User: The target is an apoptosis 2 inhibitor-like protein from Tenebrionidae, the darkling beetles. Where does this 79-residue minibinder sit on it?

Target: MTQNLCDVLQTNLEYCFEANRKSTFKKWVFSDKVMCNAAKLAEAGFIFVGNSLEPDSVKCFLCNKSLDCWAEDDDPWTEHIKHSPKCSFAKKNKPEKSLTLSEFIDFRNELIERVVDRALQESLEDVKGQVDDILQMMSALK

Starting binder: DLKKKLKNIMRIILLLLLKLKNKKEDEEVRELAKEYGVDFTFGEDEENKEIAEAFVEGLNKDAIDFVKDMEKKIEEILK

A model of the two together, with the target as the first chain:
């Protein structure tokens, strides 16, 4: 069954804000004194999605690219652009404090579009399955 | 069954309406920014940052409330 759209939208929109992304890094693997720290990862668009099996797994709030296997001297912005060169957030390469209001709203609107497009694809696949089931039932009645 | 098919159709309509709402809001915001020439950076001034954050949080709440209201209406229709 499709997840509640209200909850999905709320969760995704929270992560437009850098502070909310940083709050996801409760158990980051490196200290805040190295380059690859929680604050820098959040600045570069990442949220923490790790667990005991993948303790350094992160995901971009906008492009959904997942990255892991970080080294202490990795630059999160450099790795983001390298592994997701089409991500508009990675290409902008600016911390939130350097964004204009227009630039911030552009990312928010792109995020809503991506959330809606994913939910539409799921809903359309559900409808296609219903049509296929009906066609199979009709064929069996011959 | 029929209720499930209707729910799927109503969900698709909701998603298309949200997409349209988002495009209309984007056009309105860009028009206002050009007209009044207000496009400051988030970190330049704490007061401007608070205003920008409140504005964006308002846009987010409006989008979330729209979806919540529509989901409620869909559930009421399907009772």
């Amino acid at each position: 069954m499709t997840q509640n759209l209200c909850d999905v939208l709320q969760t995704n929109l929270e992560y437009c804000f850098e502070a909310n992304r940083k709050s996801t890094f409760k158990k980051w693997v490196f200290s805040d004194k190295v380059m690859c720290n929680a604050a820098k990862l959040a600045e570069a668009g990442f949220i923490f999605v790790g667990n005991s099996l993948e303790p350094d797994s992160v995901k971009c709030f906008l492009c959904n690219k997942s990255l892991d296997c970080w080294a202490e001297d990795d630059d999160p912005w450099t790795e983001h652009i390298k592994h997701s060169p089409k991500c508009s957030f990675a290409k902008k390469n600016k911390p939130e404090k350097s964004l204009t209001l227009s630039e911030f709203i552009d990312f928010r609107n792109e995020l809503i579009e991506r959330v809606v497009d994913r939910a539409l694809q799921e809903s359309l696949e559900d409808v296609k399955g219903q049509v296929d089931d009906i066609l199979q039932m009709m064929s069996a009645l011959k | 069954d029929l209720k499930k098919k209707l729910k799927n159709i109503m969900r698709i309509i909701l998603l298309l309406l949200l997409k349209l709402k988002n495009k209309k809001e984007d056009e309105e915001v860009r028009e206002l920014a050009k007209e009044y020439g207000v496009d400051f950076t988030f970190g330049e001034d704490e007061e401007n940052k608070e205003i920008a954050e409140a504005f964006v949080e308002g846009l987010n709440k409006d989008a979330i409330d729209f979806v919540k209201d529509m989901e409620k209406k869909i559930e009421e229709i399907l009772k």

Advisor: The site is mostly helical. The binder's first helix follows the target from Asp106 to Gln130, its loop runs beside target Glu96 to Ser102, and its second helix meets target Leu5 to Phe17. All structures and binding outcomes here are predictions, with no measurements behind them.

User: What does K23L+I64H do to the binder?

Advisor: Computed binding goes down. In the second helix, Ile64 rests against target Leu9, Gln10 and Leu13, whereas His64 meets Cys6 and Gln10. A polar ring may suit those leucines poorly. Binder position 23 makes no lasting contact either way.

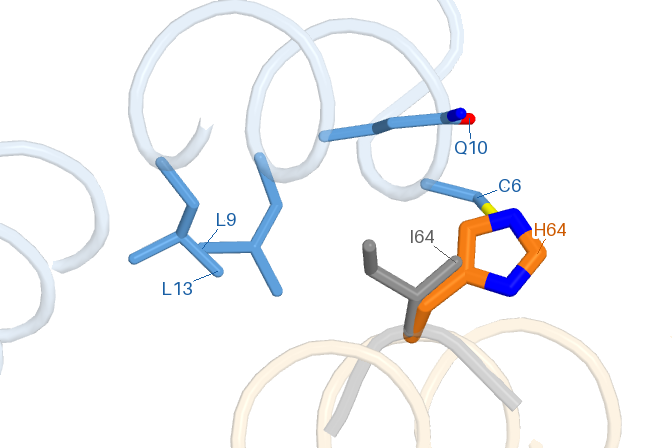
I64H near target Cys6, Leu9, Gln10 and Leu13, with the old side chain gray, the new one orange and target residues blue. In every panel, a dashed line is a polar contact in that particular model; the text follows the consensus of the predictions, so the two can differ.

User: And R11Q+E25L+V67I?

Advisor: This candidate ranks lower. Gln11 lacks the arginine's hydrogen bond to the target's Gln3 backbone, Leu25 stays peripheral, and Ile67 keeps the valine's contacts with target Leu5 and Cys6. Binder Leu14 and Asp26 also lose contacts, so blame is hard to assign.

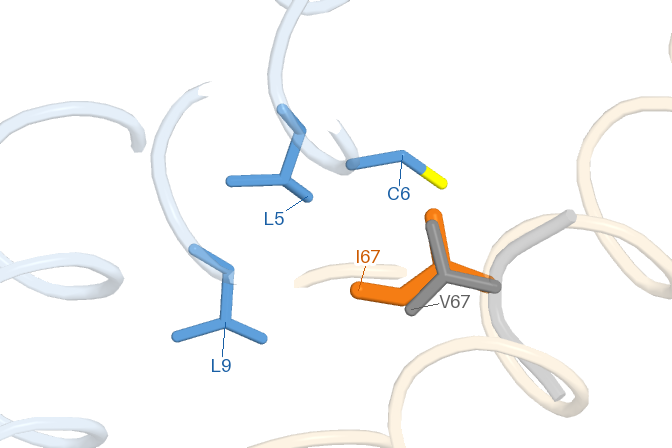
V67I beside target Leu5, Cys6 and Leu9.

User: What about F42E+A63E?

Advisor: It brings a large predicted loss. The loop's Phe42 normally nestles among target Glu96, Lys97, Leu101 and Phe104, while Ala63 lies near target Leu9. Burying acids there could be costly, but the candidate cannot be placed reliably, so its contacts are unknown.

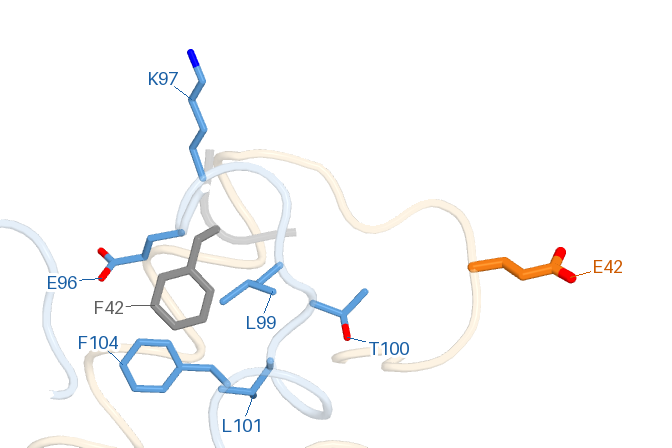
F42E overlaid on the earlier pose, near target Glu96, Leu101 and Phe104.

User: How does L15I+K23E fare?

Advisor: It ranks about level. In the first helix, Ile15 retains target Val116, Ala119 and Leu120 but loses Leu5. Glu23 approaches the like-charged target Glu113, and binder Lys19 loses its salt bridge to target Asp117. New packing of binder Leu18 on target Leu9 may compensate. The start remains the working design.

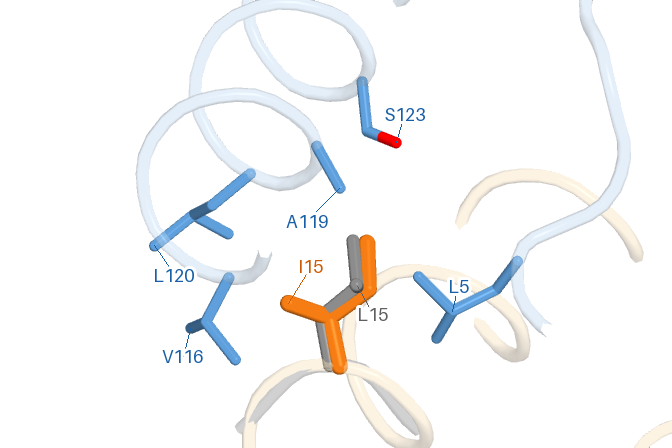
L15I among target Leu5, Val116, Ala119 and Leu120.

User: What happens with R11P+L14T?

Advisor: The pair is expected to reduce affinity. Pro11 drops the hydrogen bond to target Gln3, and Thr14 only grazes target Leu5, where leucine packs. Proline may also distort the first helix.

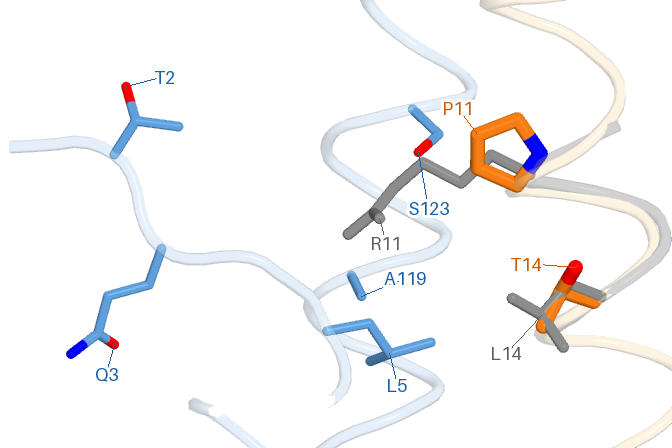
R11P+L14T near target Gln3, Leu5 and Ser123.

User: And I12A+D39M?

Advisor: That is a predicted loss. Ala12 largely withdraws from target Ser123. In the loop, Asp39 hydrogen-bonds to the target's Leu101 and Ser102 backbone and the Ser102 side chain, while nonpolar Met39 merely leans on Ser102. Either mutation could be responsible.

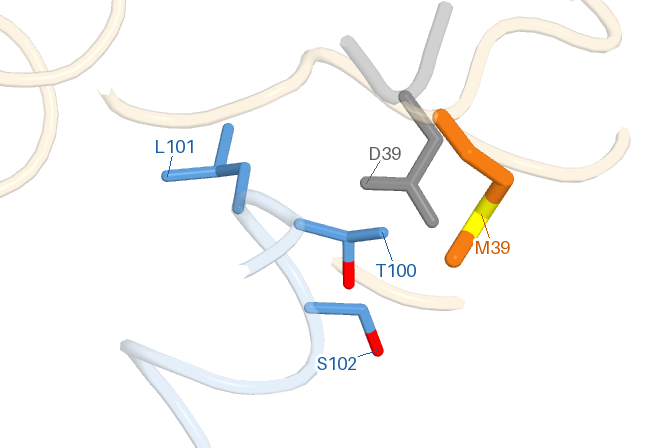
D39M beside target Thr100, Leu101 and Ser102.

User: What does K19P+K23I+E71N give?

Advisor: Computed binding falls. Pro19 touches target Val116 but forfeits lysine's salt bridges to Glu113 and Asp117, and may bend the helix. Asn71 loses glutamate's hydrogen bond to the target's Leu5 backbone, and Ile23 finds no stable partner.

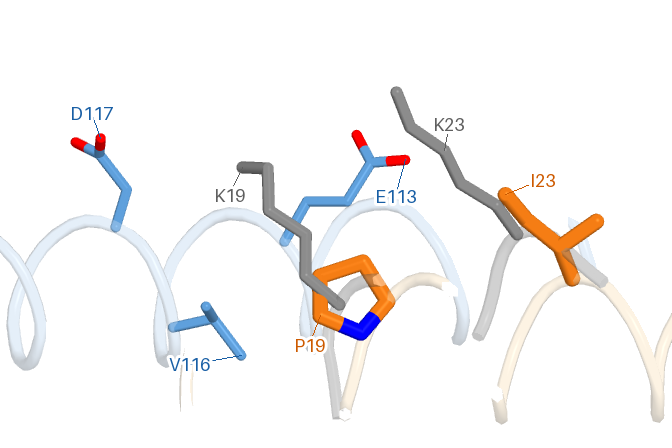
K19P+K23I near target Glu113, Val116 and Asp117.

User: How about E25L+T41P?

Advisor: Predicted binding is essentially unchanged, so the working design stays. Binder position 25 still just brushes target Arg108, and Pro41 shifts the loop's packing from target Leu99 to Ser98. This loop position appears to tolerate proline.

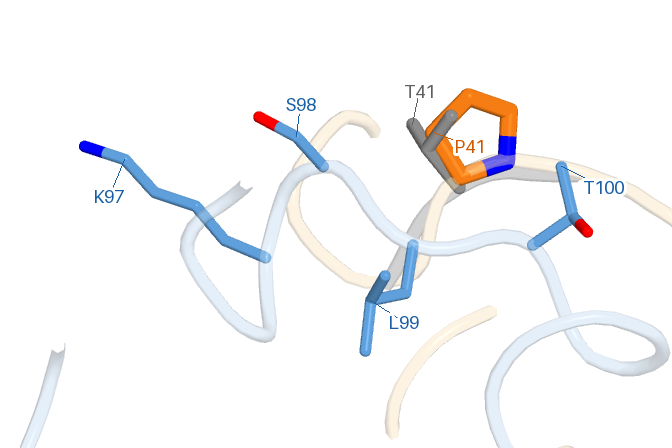
T41P beside target Ser98 and Leu99.

User: And K5L+R30K?

Advisor: This is a predicted gain, and it becomes the working design. Near the first helix's start, binder Leu5 keeps lysine's contact with target Gln130 and adds Val127. Binder Asn8 and Ile12 also pick up target Gln130 and Leu124, respectively. Lys30 preserves the salt bridge to target Asp106, so added hydrophobic packing is the likelier cause, though neither mutation is tested alone.

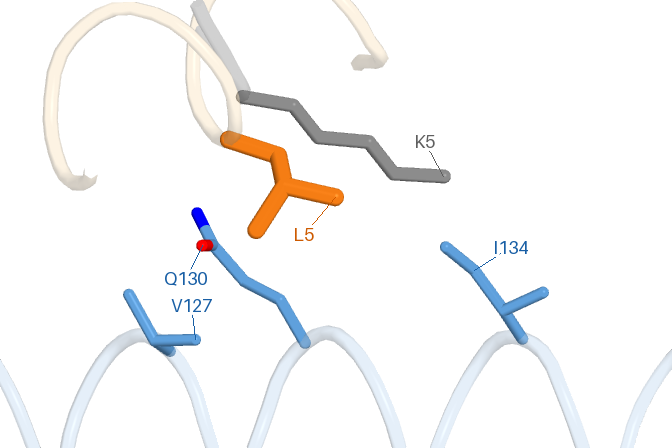
K5L near target Val127, Gln130 and Ile134.

User: What comes of N22W+I64V?

Advisor: It ranks below the new working design. Trp22 keeps target Ile112 but gives up asparagine's hydrogen bond to Arg108 and contact with Asn109. The shorter Val64 trades target Leu13 for Leu9. Tryptophan's bulk may fit its partly polar surroundings badly.

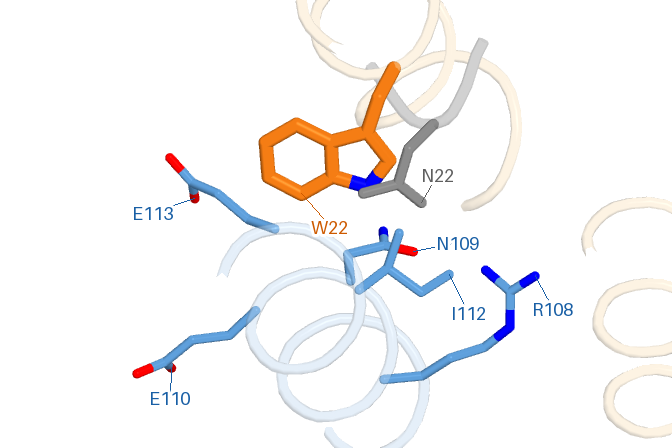
N22W among target Arg108, Asn109 and Ile112.

User: And K19Q+F42P+A63V?

Advisor: Computed binding holds about steady, and nothing is carried forward. Gln19 replaces the salt bridges with a hydrogen bond to target Asp117. Pro42 loses phenylalanine's packing and its backbone bond to target Leu99. Binder Val63 and Val38 gain target Leu9 and Leu101, respectively, but the contacts do not fully explain why the losses cost so little.

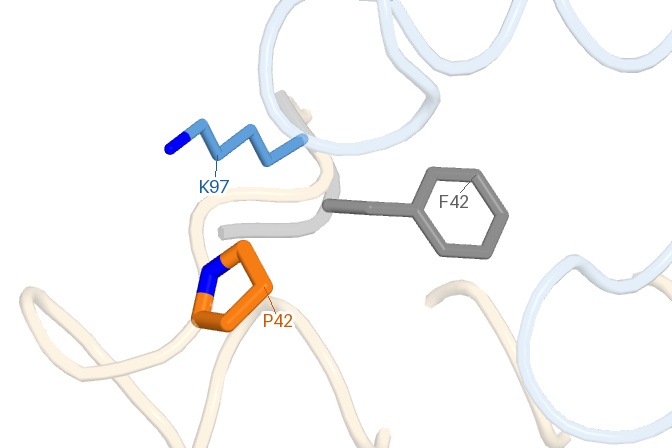
F42P near target Lys97, with the old binder overlaid on the new pose.

User: What about F40K+K49R?

Advisor: The pair is expected to enhance affinity, and both join the working design. In the second helix, Lys49 has no regular partner, whereas Arg49 forms a salt bridge with target Glu96. That plausibly drives the gain, since Lys40 only skims the target here, without Phe40's backbone bond to target Leu101.

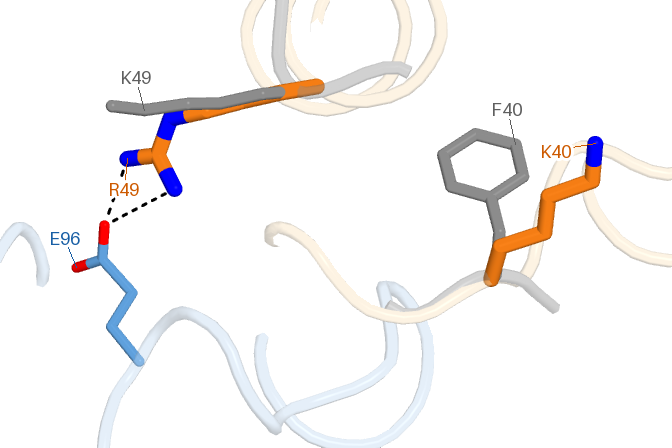
F40K+K49R with target Glu96.

User: How does K23Y+N60L+I64M do?

Advisor: Computed binding goes down sharply. Asn60 touches target Leu13 and hydrogen-bonds to Arg108; leucine's side chain cannot make that bond and meets Leu9 and Gln10 instead. Met64 leaves those residues for target Cys6, suggesting a shifted second helix. Tyr23 makes no lasting contact.

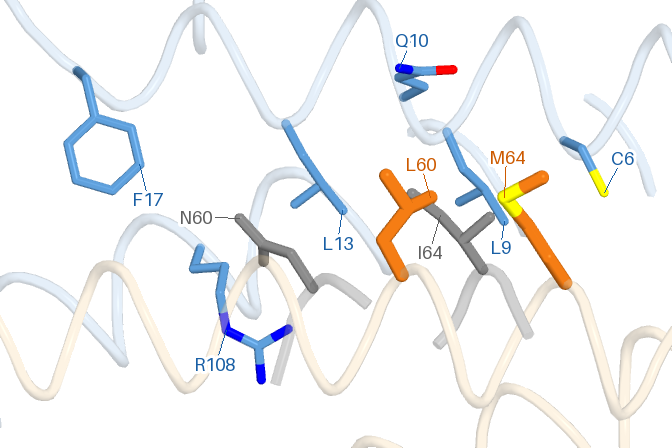
N60L+I64M near target Cys6, Leu9, Gln10, Leu13 and Arg108.

User: And R11I+N60D?

Advisor: It ranks about the same and is not kept. Asp60 retains target Leu13 and turns the Arg108 hydrogen bond into a salt bridge. Ile11 loses the arginine's hydrogen bond, which in this working design goes to target Ser123.

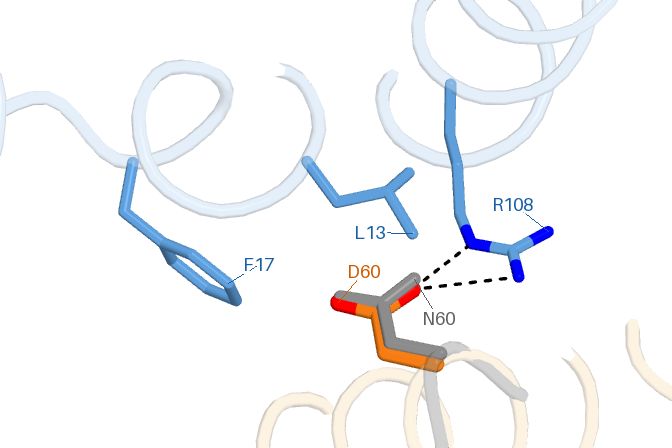
N60D beside target Leu13, Phe17 and Arg108.

User: What does L5A+A63P do?

Advisor: The predicted loss is large, and no dependable binding arrangement emerges. Alanine probably cannot match binder Leu5's reach to target Val127 and Gln130. Ala63 has little target contact to lose, but proline there could disrupt the second helix.

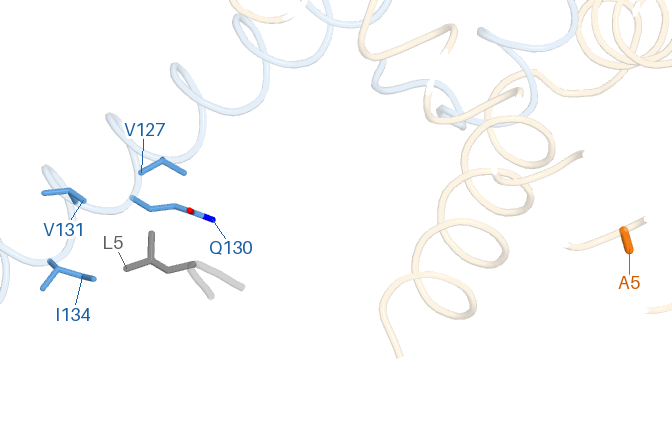
L5A overlaid on the earlier pose, near target Val127 and Gln130.

User: How about E53V+N60Q?

Advisor: No real change in affinity is expected, so the working design stands. Gln60 preserves asparagine's contact with target Leu13 and hydrogen bond to Arg108. Binder position 53 hardly reaches target Phe17 with either side chain.

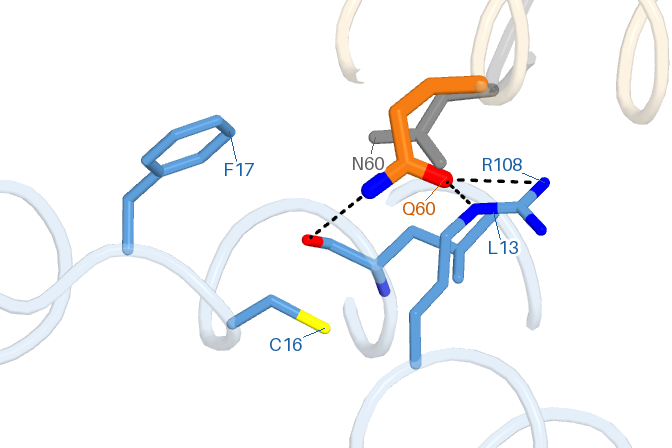
N60Q beside target Leu13, Phe17 and Arg108.

User: And D26S+A52G+I64L?

Advisor: Computed binding goes up, and all three are kept. Leu64 holds target Leu9 and Gln10 while adding Cys6, perhaps fitting that patch better than isoleucine. Ser26 exchanges packing on target Ile105 and a salt bridge to Arg108 for a hydrogen bond to Asn109, and Gly52 mostly releases target Leu101. Their separate contributions are unknown.

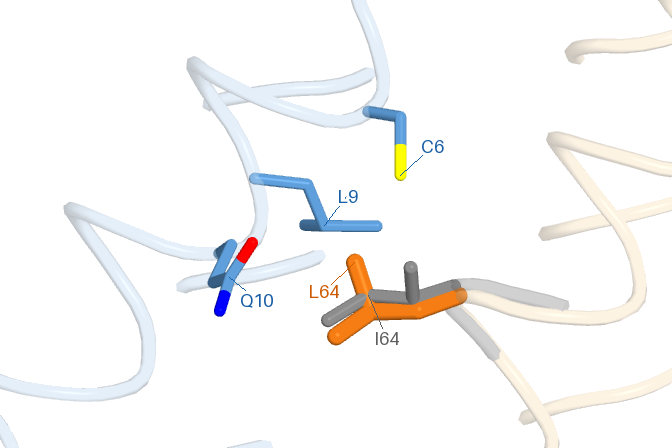
I64L against target Cys6, Leu9 and Gln10.

User: Which design ranks highest overall?

Advisor: The one carrying K5L+D26S+R30K+F40K+K49R+A52G+I64L, which ranks far above the start and has a confidently predicted interface.

Final binder: DLKKLLKNIMRIILLLLLKLKNKKESEEVKELAKEYGVDKTFGEDEENREIGEAFVEGLNKDALDFVKDMEKKIEEILK

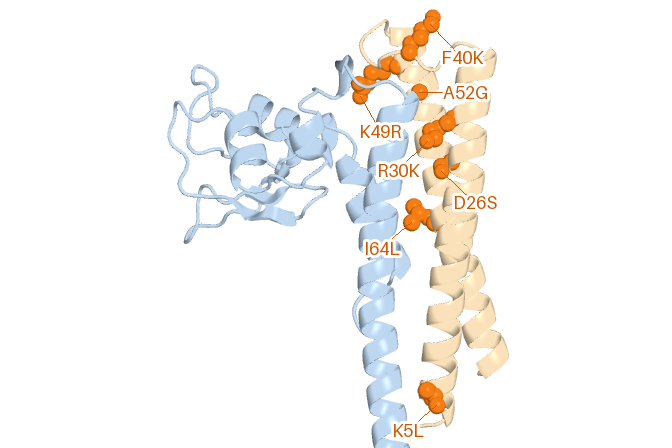
The final complex, with the target pale blue, the binder pale orange and side chains that differ from the start as orange spheres.

User: What does this target want from a binder?

Advisor: The predictions favor hydrophobic packing bordered by matched polar groups, though grouped mutations make each preference an inference. On the first helix, that means aliphatic side chains at 5, 12, 15, 16 and 18, facing target Val116 through Val127, with modest polar ones at 22 and 26 near target Arg108 and Asn109. Positive residues at binder 19, 30 and 49 pair with target Glu113 and Asp117, Asp106, and Glu96, respectively.

In the loop, they favor Asp39's hydrogen bonds and backbone pairing with the target, which Lys40 rejoins in the final model. Binder Phe42 packs broadly, although one candidate loses it without a net penalty. On the second helix, position 60 suits asparagine, aspartate or glutamine, each able to engage target Arg108. Position 64 suits leucine or isoleucine, while histidine, valine and methionine there appear only in lower-ranked candidates.

The predictions argue against proline within either helix, acids placed together at 42 and 63, and hydrophobic replacements for the hydrogen-bonding residues at 22, 39 and 60.